Scientist: The target is a lipocalin-like domain-containing protein from Brochothrix: MDDTLKRIEGTWEIVATNFPMWTSGKNHNPQISYSKVSEDSSYLTDTVQFEKNDKIRKIIGTDLYQGGKFIWRGKGILKLLKSEWSVIYLSDDVLMIEFEKSMVTPSGIDVLVRKNSKIDSRQEVSDILLKTNKVEKSTLDELLWLN

The starting nanobody, numbered sequentially along its chain, is: QVQLVESGGGLVQPGGSLRLSCAASGFSGFPKSRIIMGWFRQAPGQGLEAVAAILVGSGTTYYADSVKGRFTISRDNSKNTLYLQMNSLRAEDTAVYYCAAAVLRDPGSPDYDEYWGQGTLVTVSS

The two are predicted to dock like this:
């Protein structure tokens, strides 16, 4: 966990979620990219990218790593918005994160796989997560699997 | 087309009061549940600071710690006007105050269109 910022960097595809913005069927191929702001920073640049009506859309913010949790803040008007989230599981290829309820978004869970990972099935992702003893099967059963 | 126009700025003495208004137009096509309105300020040499916000649908409000108990955000739905009542003003409240709105593109999503007013100057000085 001390390497969390370095290990989380890169682009991840959301493969399972309970967030309405993804489960609605309106927003496709969601990805999250994380980059360190600088080598010595506890901040990541956070870019959520997806397709809506054949157009690429982006939500840009920053994540401050503090006390084992991340504090997300948006850009511009979204600076009013604060979301707290934490890593439930992190490997080279699988990431599971949990968000607390915010002013405009419900609480929720995303399961992500690193872009271009060789992992290619939901069963493989589920098996990895269940072996950790940190993730209950009932939690995974409540998620919508995308793609 | 969405427009936001601020008024009510000016010079006021410490301890005084001032009420800012923001006339909003062009929102009639959006559900209230998707609209967030707020006030931001920028003091000389400082970054932009969120002052107060209101969720138009629920009426839920947010205030910066520096203004809690002194400032009140409110909205008159019949006039589509956002207000900021500023009481017990201090020198550090001197700033350009901006009205802003975010219109969420989906319920429960931080994906939004943003709209800004031109700003109104508030100066708190003897």
């Amino acid at each position: 966990m001390d390497d969390t910022l370095k290990r989380i960097e890169g682009t991840w595809e959301i493969v399972a979620t309970n967030f309405p913005m993804w489960t609605s069927g309106k927003n496709h191929n969601p990805q999250i990219s994380y980059s360190k702001v600088s080598e010595d920073s506890s901040y990541l640049t956070d870019t959520v990218q997806f397709e809506k009506n054949d157009k690429i859309r982006k939500i840009i913010g920053t994540d401050l790593y503090q006390g084992g949790k991340f504090i997300w803040r948006g850009k511009g008007i979204l600076k009013l918005l604060k979301s707290e989230w934490s890593v439930i599981y992190l490997s080279d290829d699988v990431l599971m994160i949990e968000f607390e309820k915010s002013m405009v978004t419900p609480s929720g869970i995303d399961v992500l796989v690193r872009k271009n990972s060789k992992i290619d099935s939901r069963q493989e992702v589920s098996d990895i997560l269940l072996k950790t003893n940190k993730v209950e099967k009932s939690t995974l059963d409540e998620l919508l699997w995308l793609n | 087309q969405v427009q936001l126009v601020e008024s009510g700025g000016g010079l006021v003495q410490p301890g005084g009061s001032l009420r800012l208004s923001c006339a909003a137009s062009g929102f009639s096509g959006f559900p209230k549940s998707r609209i967030i309105m707020g006030w931001f300020r920028q003091a000389p040499g400082q970054g932009l600071e969120a002052v107060a916000a209101i969720l138009v649908g629920s009426g839920t409000t947010y205030y910066a710690d520096s203004v809690k108990g002194r400032f009140t955000i409110s909205r008159d739905n019949s006039k589509n006007t956002l207000y900021l009542q500023m009481n017990s003003l201090r020198a550090e409240d001197t700033a350009v105050y901006y009205c802003a709105a975010a219109v969420l593109r989906d319920p429960g999503s931080p994906d939004y269109d943003e709209y800004w007013g031109q700003g109104t100057l508030v100066t708190v000085s003897s």

Colleague: All structures and binding effects here are computed by a model, not measured.

Scientist: Is binding to the target preserved in the Y112G+Y115V mutant?

Colleague: No, it's predicted to drop. In the binder's CDR3, Tyr112 lies against target Ile77 and Leu78 and hydrogen-bonds to the Lys75 backbone, while Tyr115 has no lasting contact. The mutant can't be placed reliably. Losing the Tyr112 side chain is a plausible cause, though the mutations aren't separated.

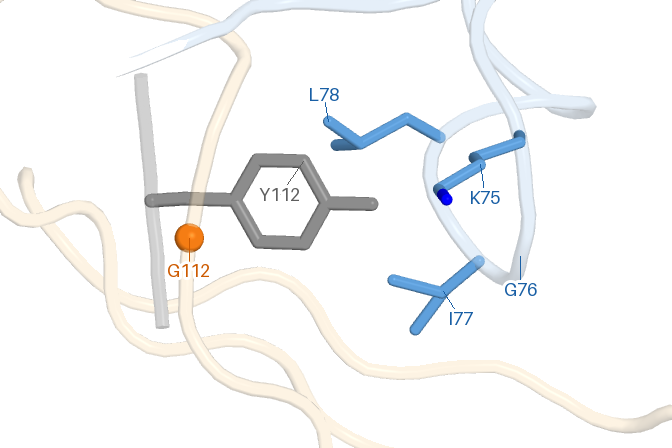
Y112G beside target Lys75, Ile77 and Leu78, with the old side chain gray, the new one orange and target residues blue. Dashes in these pictures mark polar contacts in a single prediction; the description keeps to bonds found in a majority of the models.

Scientist: What's the verdict on I36W+P110Y?

Colleague: Neutral, with predicted binding about unchanged. CDR1 position 36 trades target Val104 for Leu78, Leu81 and Met103. Binder Tyr110 leaves target Ile59 but reaches a hydrophobic patch around Trp72 and hydrogen-bonds to Ser102. Binder Leu55 and Leu104 lose their contacts, perhaps cancelling the gains. The starting design remains the reference.

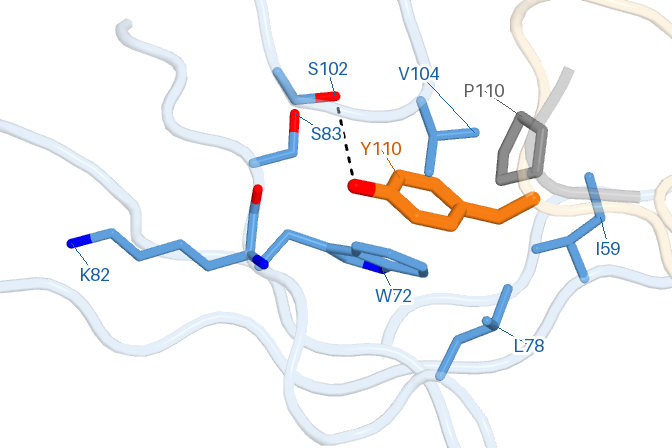
P110Y with target Ile59, Trp72, Leu78, Ser102 and Val104.

Scientist: Consider G108K+P110L. Does it raise, lower, or preserve binding?

Colleague: Lowers it, in the model. Binder Gly108 grazes target Val104, Thr105 and Pro106, and binder Pro110 rests on target Ile59 and Thr105. No dependable complex emerges for the mutant. A long, charged lysine may fit poorly beside that largely nonpolar loop.

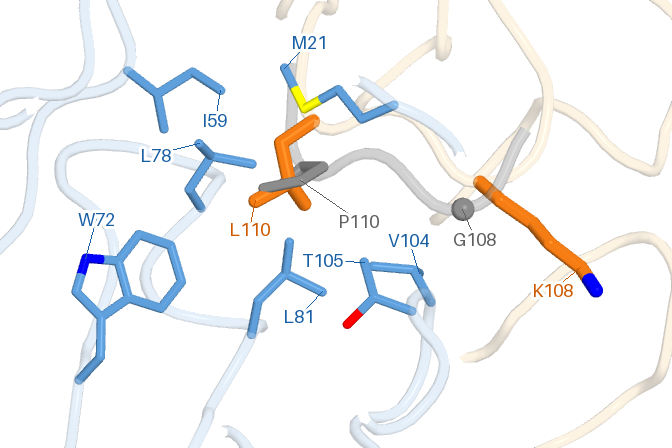
G108K+P110L with target Met21, Ile59, Val104 and Thr105.

Scientist: Weaker or stronger: the binder with P110L alone?

Colleague: Neither, by prediction, so it isn't adopted. Leucine keeps proline's contacts with target Ile59 and Thr105 and adds Trp72, without clear benefit. That tolerance suggests the previous loss comes from G108K, alone or in combination.

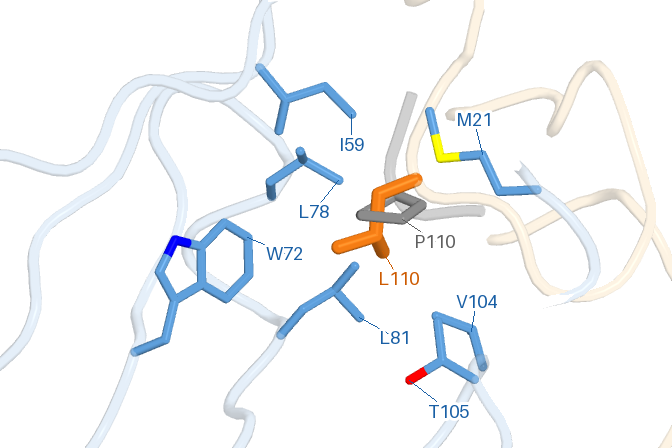
P110L with target Ile59, Trp72 and Thr105.

Scientist: Is binding preserved with A100F+R105E?

Colleague: No, it's expected to weaken. Binder Ala100 touches target Ile77, and binder Arg105 sits near the like-charged target Arg57. Glutamate should relieve that repulsion, but phenylalanine may be too bulky for alanine's place. With no trustworthy structure for the mutant, neither can be singled out.

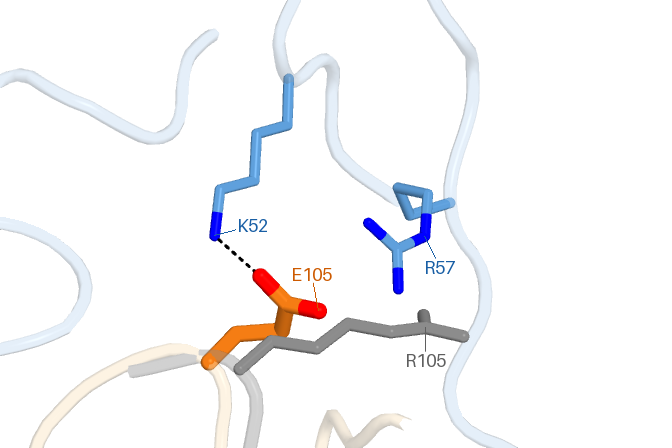
R105E with target Lys52 and Arg57.

Scientist: What's the verdict on I36E+L55E?

Colleague: Unfavourable, with weaker predicted binding. Binder Ile36 meets target Val104, and Leu55 in CDR2 meets target Met103. The model finds no convincing arrangement afterwards, possibly because carboxylates are costly to bury against greasy side chains.

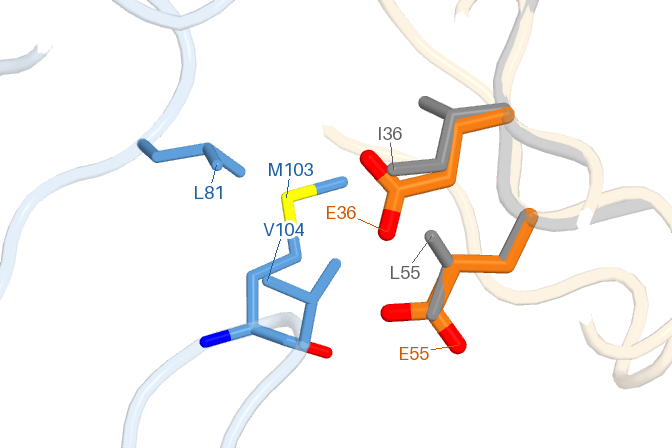
I36E+L55E laid onto the reference's pose, with target Leu81, Met103 and Val104.

Scientist: Consider G108L+E114R. Does binding rise, fall or hold?

Colleague: It's predicted to fall, and the binding mode becomes uncertain. Leucine adds bulk where binder Gly108 skims the target, and arginine reverses the charge of binder Glu114 beside target Ile77. Both replacements of Gly108 accompany losses, hinting at a need for smallness or flexibility, but neither comes alone.

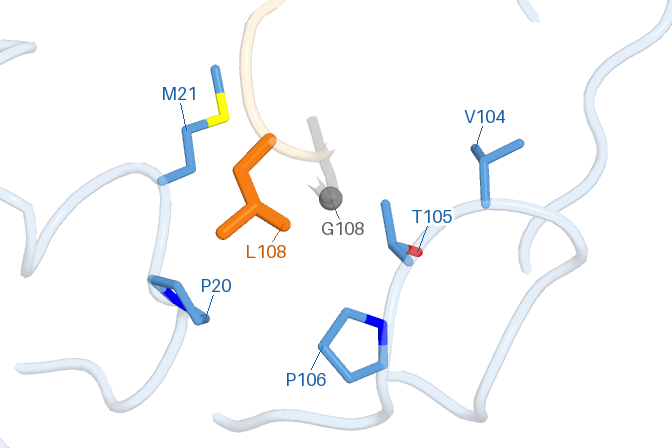
G108L with target Met21, Val104, Thr105 and Pro106.

Scientist: Weaker or stronger: the binder with D111L+Y112W?

Colleague: Weaker, as computed, with no well-defined complex. Binder Asp111 forms a salt bridge with target Arg57 and contacts Phe50 and Ile59. Leucine cannot make that bridge, and tryptophan may not fit tyrosine's place by target Ile77 and Leu78. Either could account for the loss.

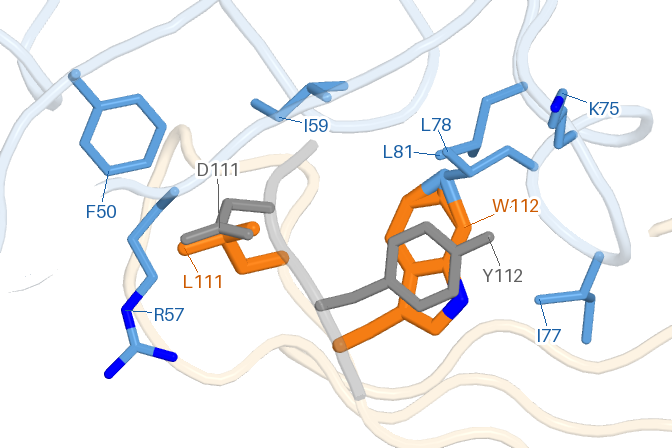
D111L+Y112W with target Phe50, Arg57, Ile77 and Leu78.

Scientist: Does R105Y+D111S preserve binding?

Colleague: No, modelled binding is reduced, and the mutant's placement is unresolved. Tyrosine removes the positive charge near target Arg57, but serine removes the negative charge that pairs with it. The missing salt bridge is again a suspect.

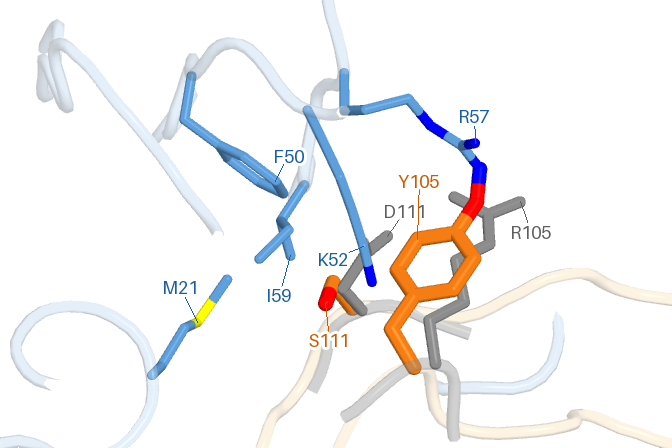
R105Y+D111S with target Phe50, Lys52, Arg57 and Ile59.

Scientist: What's the verdict on L104F+P110L?

Colleague: Favourable: predicted binding improves, and this becomes the reference. Binder position 104 moves from target Val104 to Leu78 and Leu81, while binder Leu110 contacts target Ile59 and Trp72. Since P110L alone is neutral, L104F appears to make the difference in this pairing, perhaps because a broad ring covers those leucines well.

The nanobody also shifts. Its Ile36 reaches target Leu81, its Tyr62 reaches target Lys79, and its Asp106 forms a salt bridge with target Lys26. Its Ala50 leaves target Leu80, and its Arg105 moves clear of target Arg57.

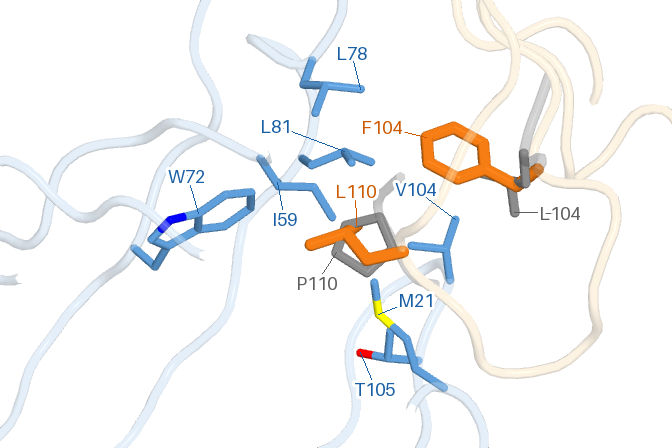
L104F+P110L with target Ile59, Trp72, Leu78 and Leu81.

Scientist: Consider R34G+S109G. Does it raise, lower, or preserve binding?

Colleague: Lowers it, the model predicts. Binder position 34 loses a faint contact with target Val104, and position 109 now only brushes target Met21. The nanobody shifts, exchanging several contacts and separating its Asp111 from target Phe50. The glycines may also loosen their loops.

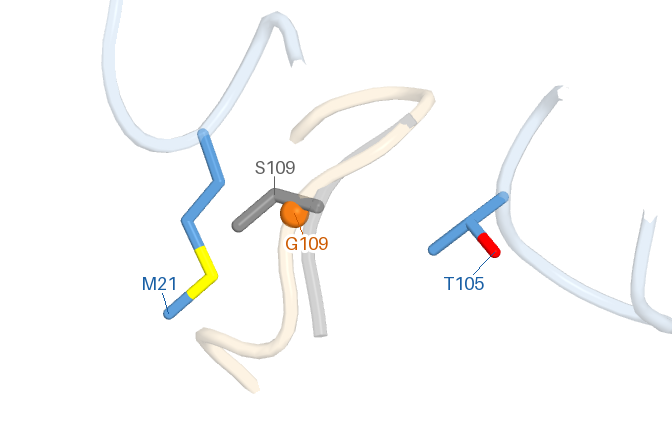
S109G with target Met21 and Thr105.

Scientist: Weaker or stronger: the binder with D106N+D113E?

Colleague: Neither, in the prediction, so the reference stays. Binder Asn106 gives up the salt bridge to target Lys26, and position 113 loses a marginal contact with target Arg57. That bridge seems dispensable here.

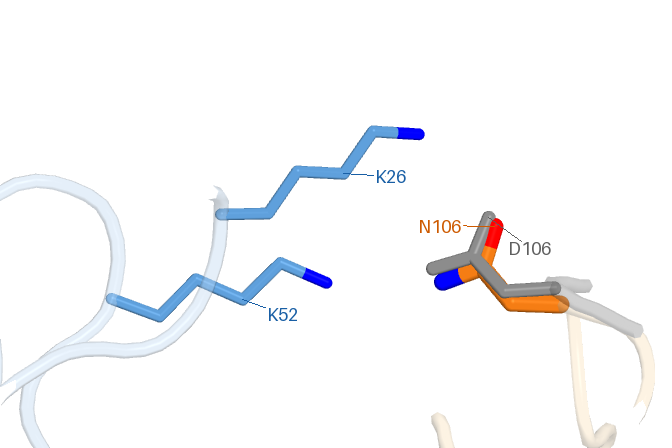
D106N with target Lys26 and Lys52.

Scientist: Is binding preserved in the I36V+D111F mutant?

Colleague: No, it's predicted to be far weaker, with no credible docking. In the reference, binder Asp111 bridges both target Lys52 and Arg57, and phenylalanine would put a large uncharged ring at that positive site. Valine also shortens the binder side chain touching target Leu81, which may contribute.

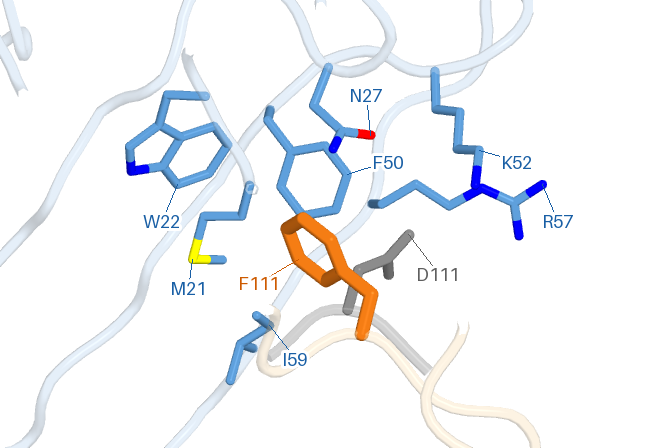
D111F with target Phe50, Lys52 and Arg57.

Scientist: What's the verdict on R105L?

Colleague: Favourable: computed binding improves, making this the new reference. Binder Arg105 has no persistent contact by now, and leucine only skims target Lys52 and Arg57, so direct packing explains little. Removing a positive charge near them may help. Elsewhere, binder Thr60, Asp106 and Asp111 gain packing against target Met103, Lys26 and Arg57, respectively.

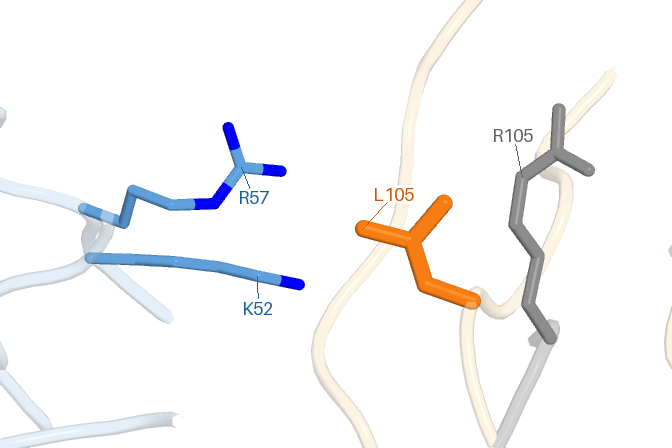
R105L with target Lys52 and Arg57.

Scientist: Consider L110V+D111E. Does binding rise, fall or hold?

Colleague: It falls sharply in the model, which can't settle on a complex. In the reference, binder Leu110 lies against target Val104 and Thr105, and binder Asp111 pairs with target Lys52 and Arg57. Glutamate keeps the charge but adds length, so geometry may matter too, although the shorter, branched valine could also be responsible.

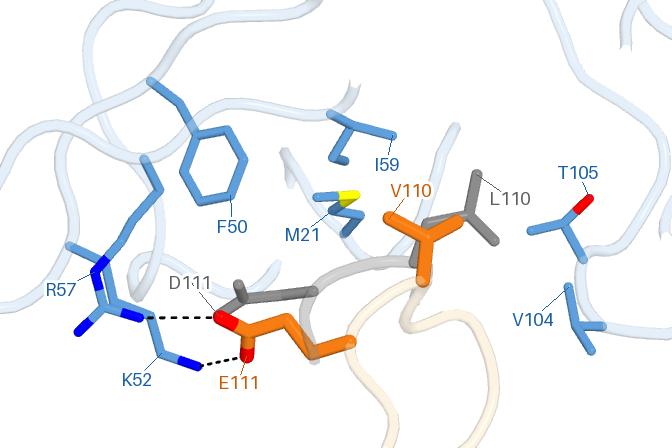
L110V+D111E with target Lys52, Arg57, Val104 and Thr105.

Scientist: Weaker or stronger: the binder with A101F+D106E?

Colleague: Stronger, by prediction, and both mutations are kept. Binder Glu106 retains aspartate's packing and salt bridge with target Lys26, and binder Phe101, like alanine, only grazes target Ile77. The contacts don't explain the gain or show which mutation supplies it.

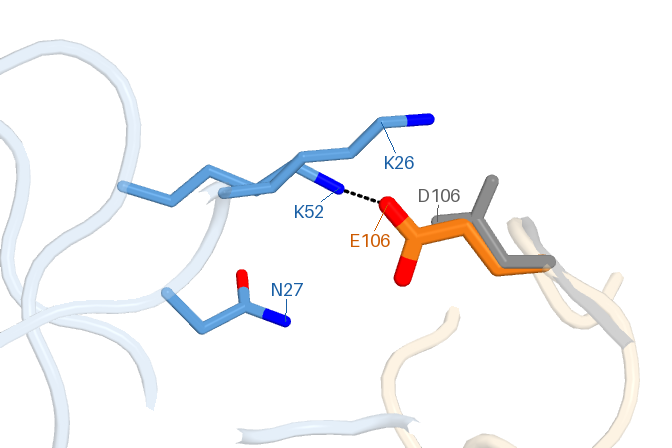
D106E with target Lys26, Asn27 and Lys52.

Scientist: Which design is best overall?

Colleague: The one carrying A101F+L104F+R105L+D106E+P110L. It's predicted to bind far better than the start, with moderate confidence in its modelled interface. Its sequence is: QVQLVESGGGLVQPGGSLRLSCAASGFSGFPKSRIIMGWFRQAPGQGLEAVAAILVGSGTTYYADSVKGRFTISRDNSKNTLYLQMNSLRAEDTAVYYCAFAVFLEPGSLDYDEYWGQGTLVTVSS

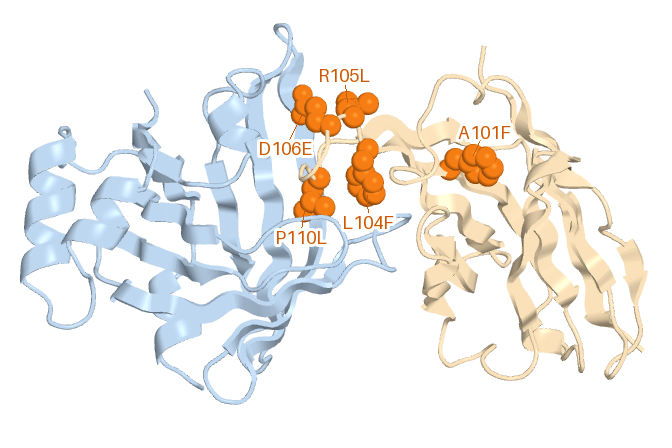
The whole final complex, with the target pale blue, the binder pale orange and side chains that differ from the start as orange spheres.

Scientist: So what does this target want from a binder?

Colleague: The predictions favour hydrophobic and aromatic side chains over the target's loops at Ile77 to Leu81 and Met103 to Thr105. The binder supplies Phe104, Leu110 and Tyr112 from CDR3, supported by Ile36, Phe40, Leu55 and Tyr62. Extra contacts alone don't ensure a gain, as binder position 110 shows.

They also favour acidic partners for the target's positive patch. Binder Asp111 pairs with target Lys52 and Arg57, and every mutant replacing it fares worse, though always alongside another mutation. Binder Asp113 and Glu106 add bridges to target Arg57 and Lys26, respectively, and binder position 105 does better with leucine than arginine.

With less certainty, because the mutations come in pairs, the predictions favour keeping the binder's Gly108 and Ser109, and avoiding acids at its positions 36 and 55, glycine or tryptophan at 112, and changes to the charge or length of Asp111.